# Designing a minibinder against a sigma factor domain protein

The target is an Actinomycetota protein containing an RNA polymerase sigma factor 70 region 4 type 2 domain; this sequence may cover only part of it.

Target: MDRAELTESVEFERFLATAEPRLRTALTAAYGPIDGRAAAVDALSWAWENWSRLSEMSNPIGYLFRVGQTSARRQHAKAFPLDVDLRVAADIRPWLDLDLARSLGELSEQQRLVVLLVHAFGWTVRETAEALELAPSTVQTHAERAIARLRQSLEGCDAHDR

The site combines helical surfaces with loops and is largely hydrophobic, with scattered charges. The binder has 82 residues and meets it through three helices.

Starting design: MEEEKIKELRKDLEEIQDKFYEVVKEGDEDFEEEIEKLYEEAEKVYKKYPNMKSLFVRIILFTYNAAFVLTAVYYIKEKRKK

In silico complex, binder last:
Amino acid sequence: MDRAELTESVEFERFLATAEPRLRTALTAAYGPIDGRAAAVDALSWAWENWSRLSEMSNPIGYLFRVGQTSARRQHAKAFPLDVDLRVAADIRPWLDLDLARSLGELSEQQRLVVLLVHAFGWTVRETAEALELAPSTVQTHAERAIARLRQSLEGCDAHDR
Amino acid sequence: MEEEKIKELRKDLEEIQDKFYEVVKEGDEDFEEEIEKLYEEAEKVYKKYPNMKSLFVRIILFTYNAAFVLTAVYYIKEKRKK
Repeated sequence: MDRAELTESVEFERFLATAEPRLRTALTAAYGPIDGRAAAVDALSWAWENWSRLSEMSNPIGYLFRVGQTSARRQHAKAFPLDVDLRVAADIRPWLDLDLARSLGELSEQQRLVVLLVHAFGWTVRETAEALELAPSTVQTHAERAIARLRQSLEGCDAHDR
Repeated sequence: MEEEKIKELRKDLEEIQDKFYEVVKEGDEDFEEEIEKLYEEAEKVYKKYPNMKSLFVRIILFTYNAAFVLTAVYYIKEKRKK
């Protein structure tokens, strides 16, 4: 192994240390504990095999989310499953925010993913744009429309709280 | 600063989520009791951030809690199938 390969290995390990928890958290939340975690492993395996290409990208974590999303979709995973299992979970944990869950379920899948990445996990607009194959201006519009719709939906539920 | 409080909130929730995944991954017979302790830790995070009326804070708390709860329910169901 020459010095250039050792340098790339150190660079990859440094990238991985910050990228792995962010990618795992986002894909697991988006596609669930089985398909999402498997998708993250697949994306990180791709990153290892393609590090020289990946390291030249402006938004490598967003690209890896896209790789993981492709893997999850091959397993027919649905993004952000806010259906029957969440309602069962709420019976077990009554402090789960069911009004917000219902409101999020009214958003499009793409709007939910934008809310998840940008607002829940703090991804930048550029990282999110790469992840979802959208222009940054489109991510911004989705985030704004999603927040506006959530506020309208929740205002009816929270009128007494203001 | 509100941005600093949100950053701290995410860190606190990530720590709980990491502990949760380790408990679930190990899958020993005390699994359900350790999950209950992690829910108690999550409740302390709720109480630490009393301005929970912000929609952005609600989104953060919901996303981590929903992912945490769904993961726990899934693994509990898988263990009880045996």

All structures and outcomes here are computed predictions, untested by experiment. A script chooses the substitutions, always applying them to the binder's best design so far, against which each variant is judged.

## E36D + A66E

E36, in helix 2, forms a salt bridge with target R93, while A66, in helix 3, grazes target L86 and L96. Predicted binding after these substitutions is about unchanged, so the starting design stays. D36 loses the bridge, probably because it is shorter, and E66 still only grazes the leucines.

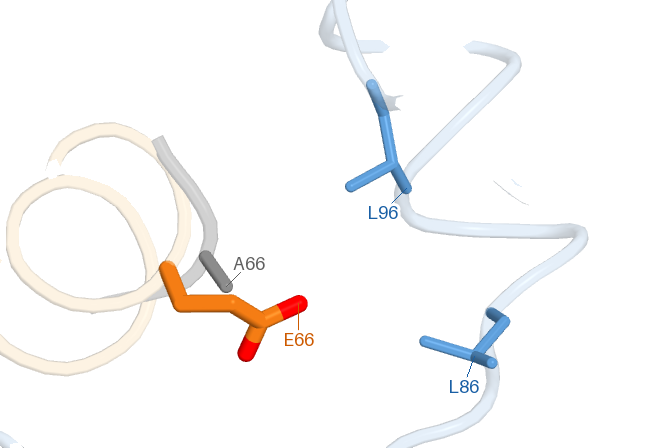
A66E beside target L86 and L96, with the old side chain gray, the new one orange and target residues blue. Only one of the repeated predictions is pictured each time, with dashes for its possible hydrogen bonds; the text follows the consensus of the predictions, so the two can differ.

## R10V + L55I

R10, in helix 1, hydrogen-bonds to the backbone of target H119 and A120 and rests on F121; L55, in helix 3, lies against target I147 and R151. Following this change, the modelled complex is less stable, and the variant is dropped. No reliable binding arrangement emerges. Valine cannot supply arginine's side-chain hydrogen bonds, a plausible cause, though I55 may contribute.

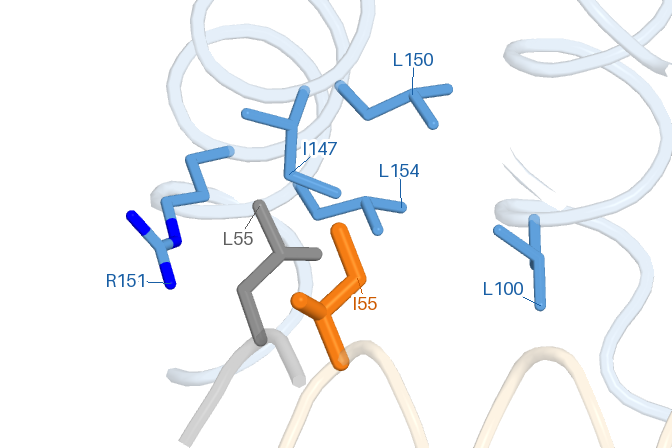
L55I with target L100, I147, L150, R151 and L154.

## Y46F + N65L

Y46, in helix 2, and N65, in helix 3, both contact target W95. With both replaced, predicted affinity holds steady, and the starting design remains. F46 and L65 keep those contacts, suggesting that the tryptophan accepts nonpolar neighbours as readily as polar ones.

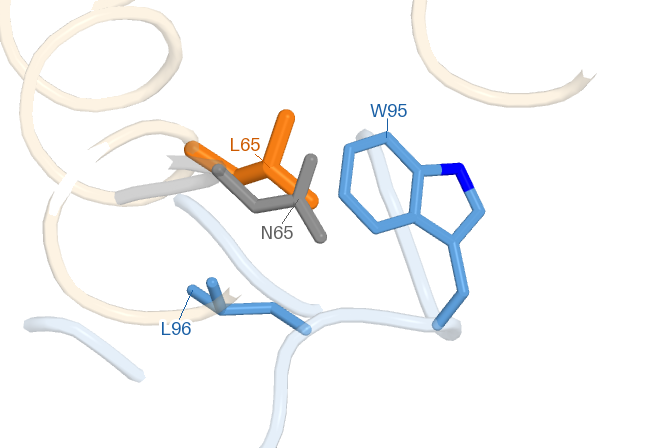
N65L beside target W95 and L96.

## E36Q + V69Y

E36 pairs with target R93, and V69, in helix 3, touches target A89. Binding is predicted to stay much the same, so neither substitution is kept. Neutral Q36 only brushes R93, while the larger Y69 also reaches target I92. The salt bridge again looks dispensable.

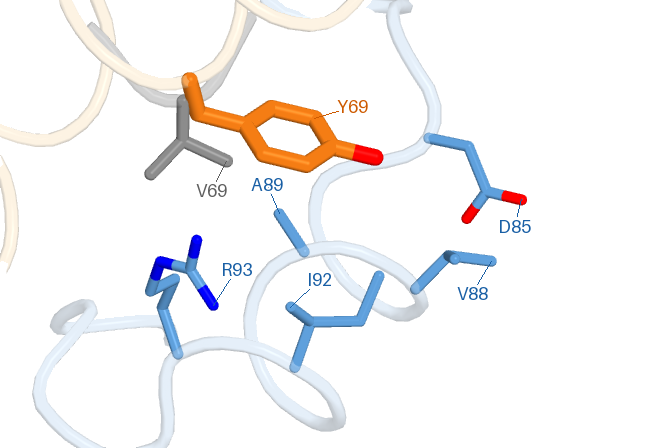
V69Y with target D85, V88, A89, I92 and R93.

## T63S + N65Q

T63, in helix 3, nestles against target L116, A120 and F121, and N65 meets target W95. The resulting complex is about equally stable in the model, and the starting design stands. Q65 still meets W95. S63, a methyl group smaller, retains only F121, a loss apparently tolerated here.

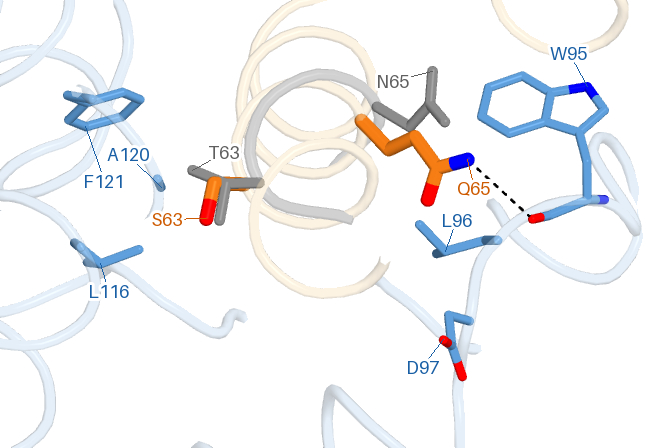
T63S + N65Q with target W95, L96, D97, L116, A120 and F121.

## I59Y + T63V

I59, in helix 3, sits against target V115, A120 and L150, one turn from T63 and its contacts with target L116, A120 and F121. Predicted affinity falls sharply, and the pair is discarded. The model cannot place this binder with confidence. Tyrosine may be too bulky for the space, although losing threonine's hydroxyl could also matter.

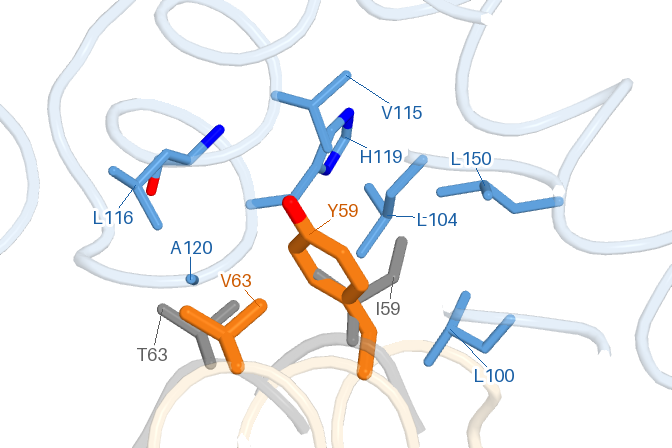
I59Y + T63V with target L100, L104, V115, L116, H119, A120 and L150.

## V24I + Y39F

Binder V24, in helix 1, has no consistent target contact; Y39, in helix 2, lies on target R93 and W95. Predicted binding improves, making this the best design so far. I24 still has no steady partner, and F39 retains R93. Binder Q17 and Y21 pick up target T25 and R24, respectively, but other contacts vanish, so the contacts offer no clear explanation.

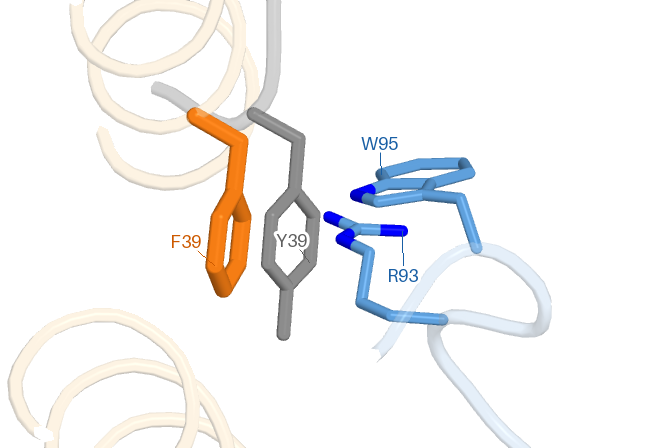
Y39F beside target R93 and W95.

## Y21F + A67L

Y21, in helix 1, now leans on target R24, while A67, in helix 3, makes no lasting target contact. The modelled complex becomes more stable, and both substitutions carry forward. F21 keeps R24, and L67 reaches target T28, A29 and F121. Leucine probably fills space that alanine leaves empty, though its effect is not isolated.

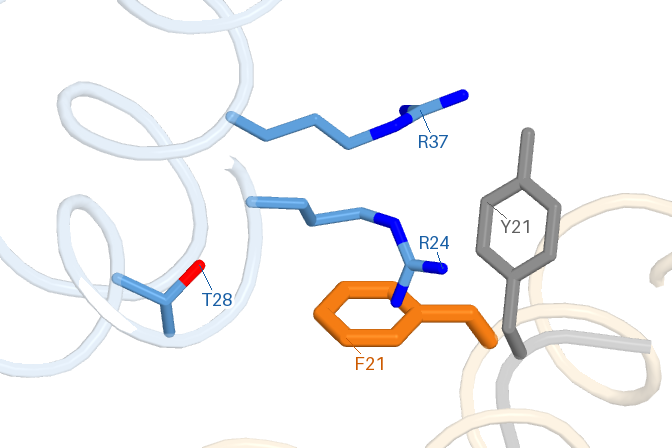
Y21F with target R24, T28 and R37.

## V73I + Y74R

Late in helix 3, V73 has no regular target partner, and Y74 covers target P33 and I34. Expected affinity barely moves, so the pair is not adopted. I73 skims target D85 and A89. R74 preserves tyrosine's contacts, perhaps through the nonpolar stretch of its side chain.

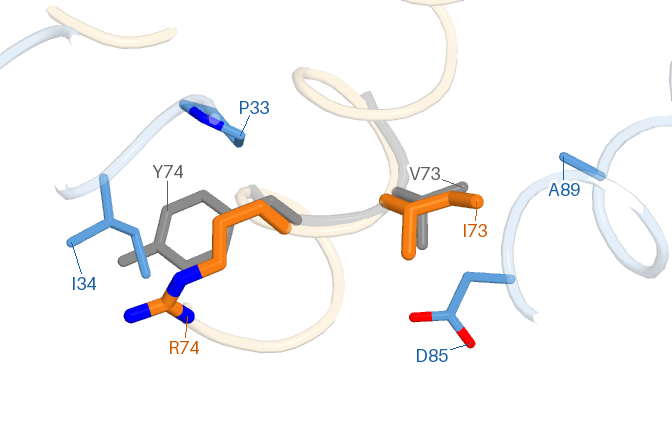
V73I + Y74R with target P33, I34, D85 and A89.

## L67Y + Y75H

L67 contacts target T28, A29 and F121, while Y75, also in helix 3, just reaches target R37. Predicted binding is reduced, and the variant is set aside. Y67 keeps only T28, H75 has no steady contact, and binder T63 loses target L116. A rigid ring may fit this space less well than leucine.

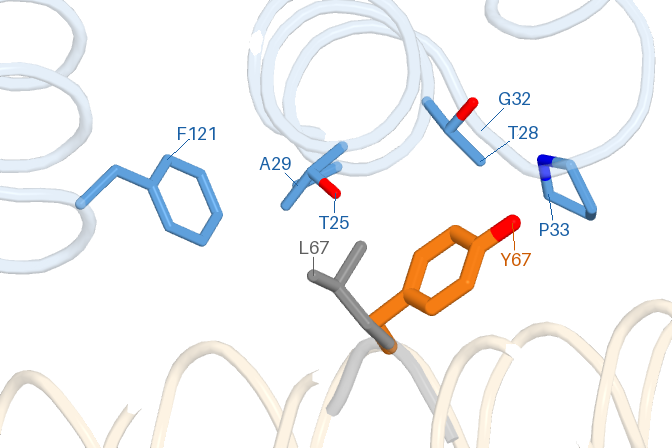
L67Y with target T25, T28, A29, G32, P33 and F121.

## I60V + N65L

In helix 3, I60 touches target A120 and N65 touches target W95. The complex is predicted to be more stable, giving a new best design so far. Both contacts persist, while binder Q17 regains a hydrogen bond to target T25 and binder V69 gains target L86. N65L brought no net gain alongside Y46F, so the benefit may depend on V60 or the intervening substitutions.

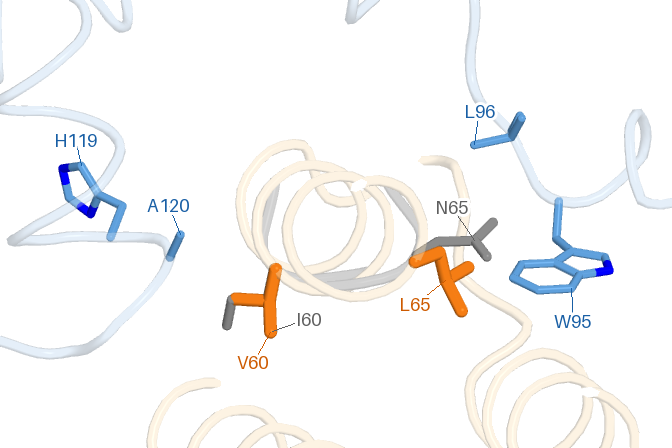
I60V + N65L with target W95, L96, H119 and A120.

## L70V + V73F

L70, in helix 3, contacts target P33, P81, L82 and L86, while V73 grazes target A89. Computed affinity rises, and both substitutions are kept. V70 meets target P33, D85 and L86, and F73 spreads over target V88 and A89. Binder L67 and V69 gain target L82 and W95, respectively, suggesting that the pair lets the helix settle more snugly.

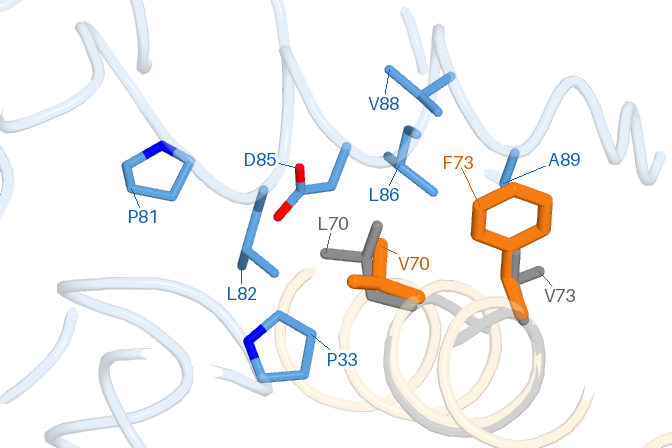
L70V + V73F with target P33, P81, L82, D85, L86, V88 and A89.

## F62Y + L65I

F62, in helix 3, is surrounded by target F80, L86, D97, L100, A101 and L104; L65 rests on target W95. Predicted binding weakens, so the previous design stays. Y62 loses F80 and L86, though both new residues touch target L96. A hydroxyl may be unwelcome in this mostly nonpolar pocket, or isoleucine's branching may disturb the helix.

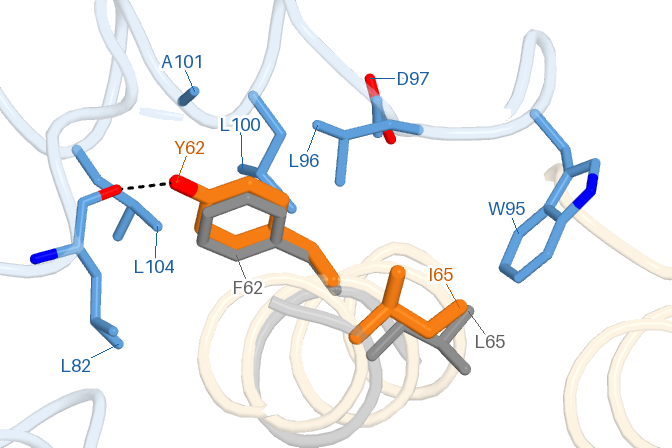
F62Y + L65I with target L82, W95, L96, D97, L100, A101 and L104.

## F21S + F73Q

F21 lies on target R24, and F73 on target V88 and A89. The modelled complex is about as stable as before, and the variant is not retained. S21 loses steady contact, and Q73 only brushes target D85 and A89. Neither ring seems essential, hinting that L67 and V70 matter more in the earlier gains.

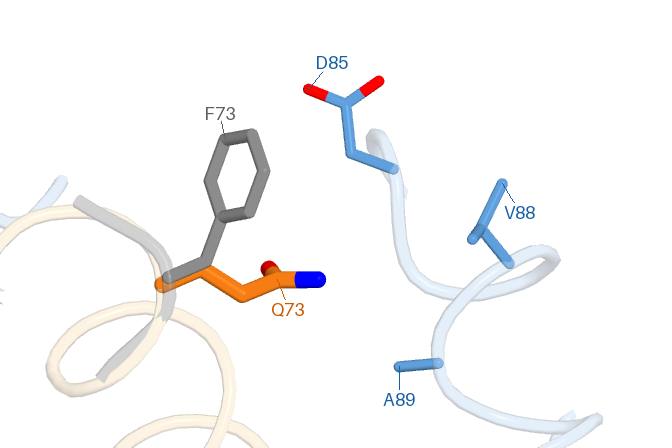
F73Q with target D85, V88 and A89.

## R10Y + T63S

R10 hydrogen-bonds to the backbone of target H119 and A120 and touches F121; T63 contacts target L116, A120 and F121. Predicted affinity drops steeply, and the variant is rejected. Y10 keeps the A120 hydrogen bond but loses H119, S63 makes only glancing contacts, and binder F56 loses target H119 and I147. Since T63S was tolerated earlier, losing arginine is the likelier cause.

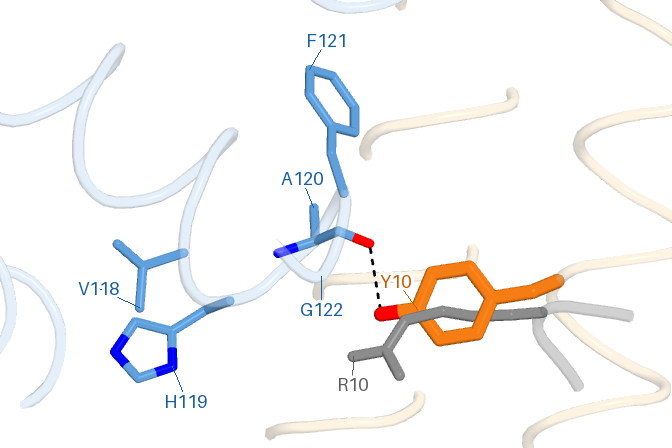
R10Y with target V118, H119, A120, F121 and G122.

## What this target wants

The best design overall carries Y21F + V24I + Y39F + I60V + N65L + A67L + L70V + V73F. Its predicted binding is far better than the starting design's, and its interface is modelled with confidence.

Final design: MEEEKIKELRKDLEEIQDKFFEVIKEGDEDFEEEIEKLFEEAEKVYKKYPNMKSLFVRIVLFTYLALFVVTAFYYIKEKRKK

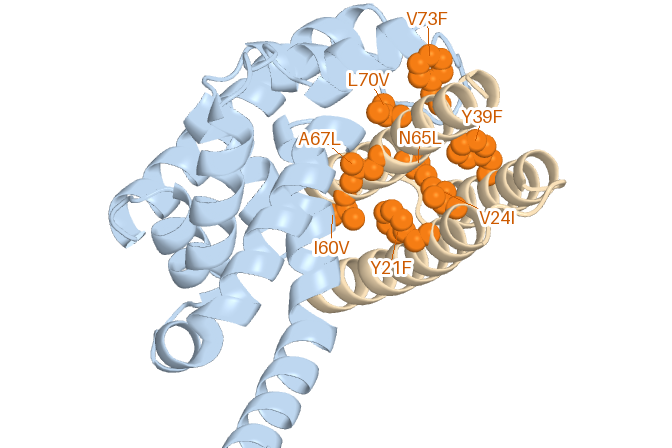
The final complex, with the target pale blue, the binder pale orange and side chains that differ from the start as orange spheres.

The predictions favor a mostly nonpolar face on binder helix 3: I59 and a small residue at 63 around target A120, F62 in the leucine-rich pocket, L67 against target T28, A29 and F121, and compact V60 and V70. Binder F39, Y46 and L65 surround target W95, which accepts some variety. Among polar contacts, the case is strongest for binder R10 bonding to the backbone of target H119 and A120. Binder positions 21, 36, 73 and 74 appear forgiving.

The changes to avoid, by these predictions, are replacing R10 and putting tyrosine at 59, 62 or 67, although each was tried only alongside another substitution.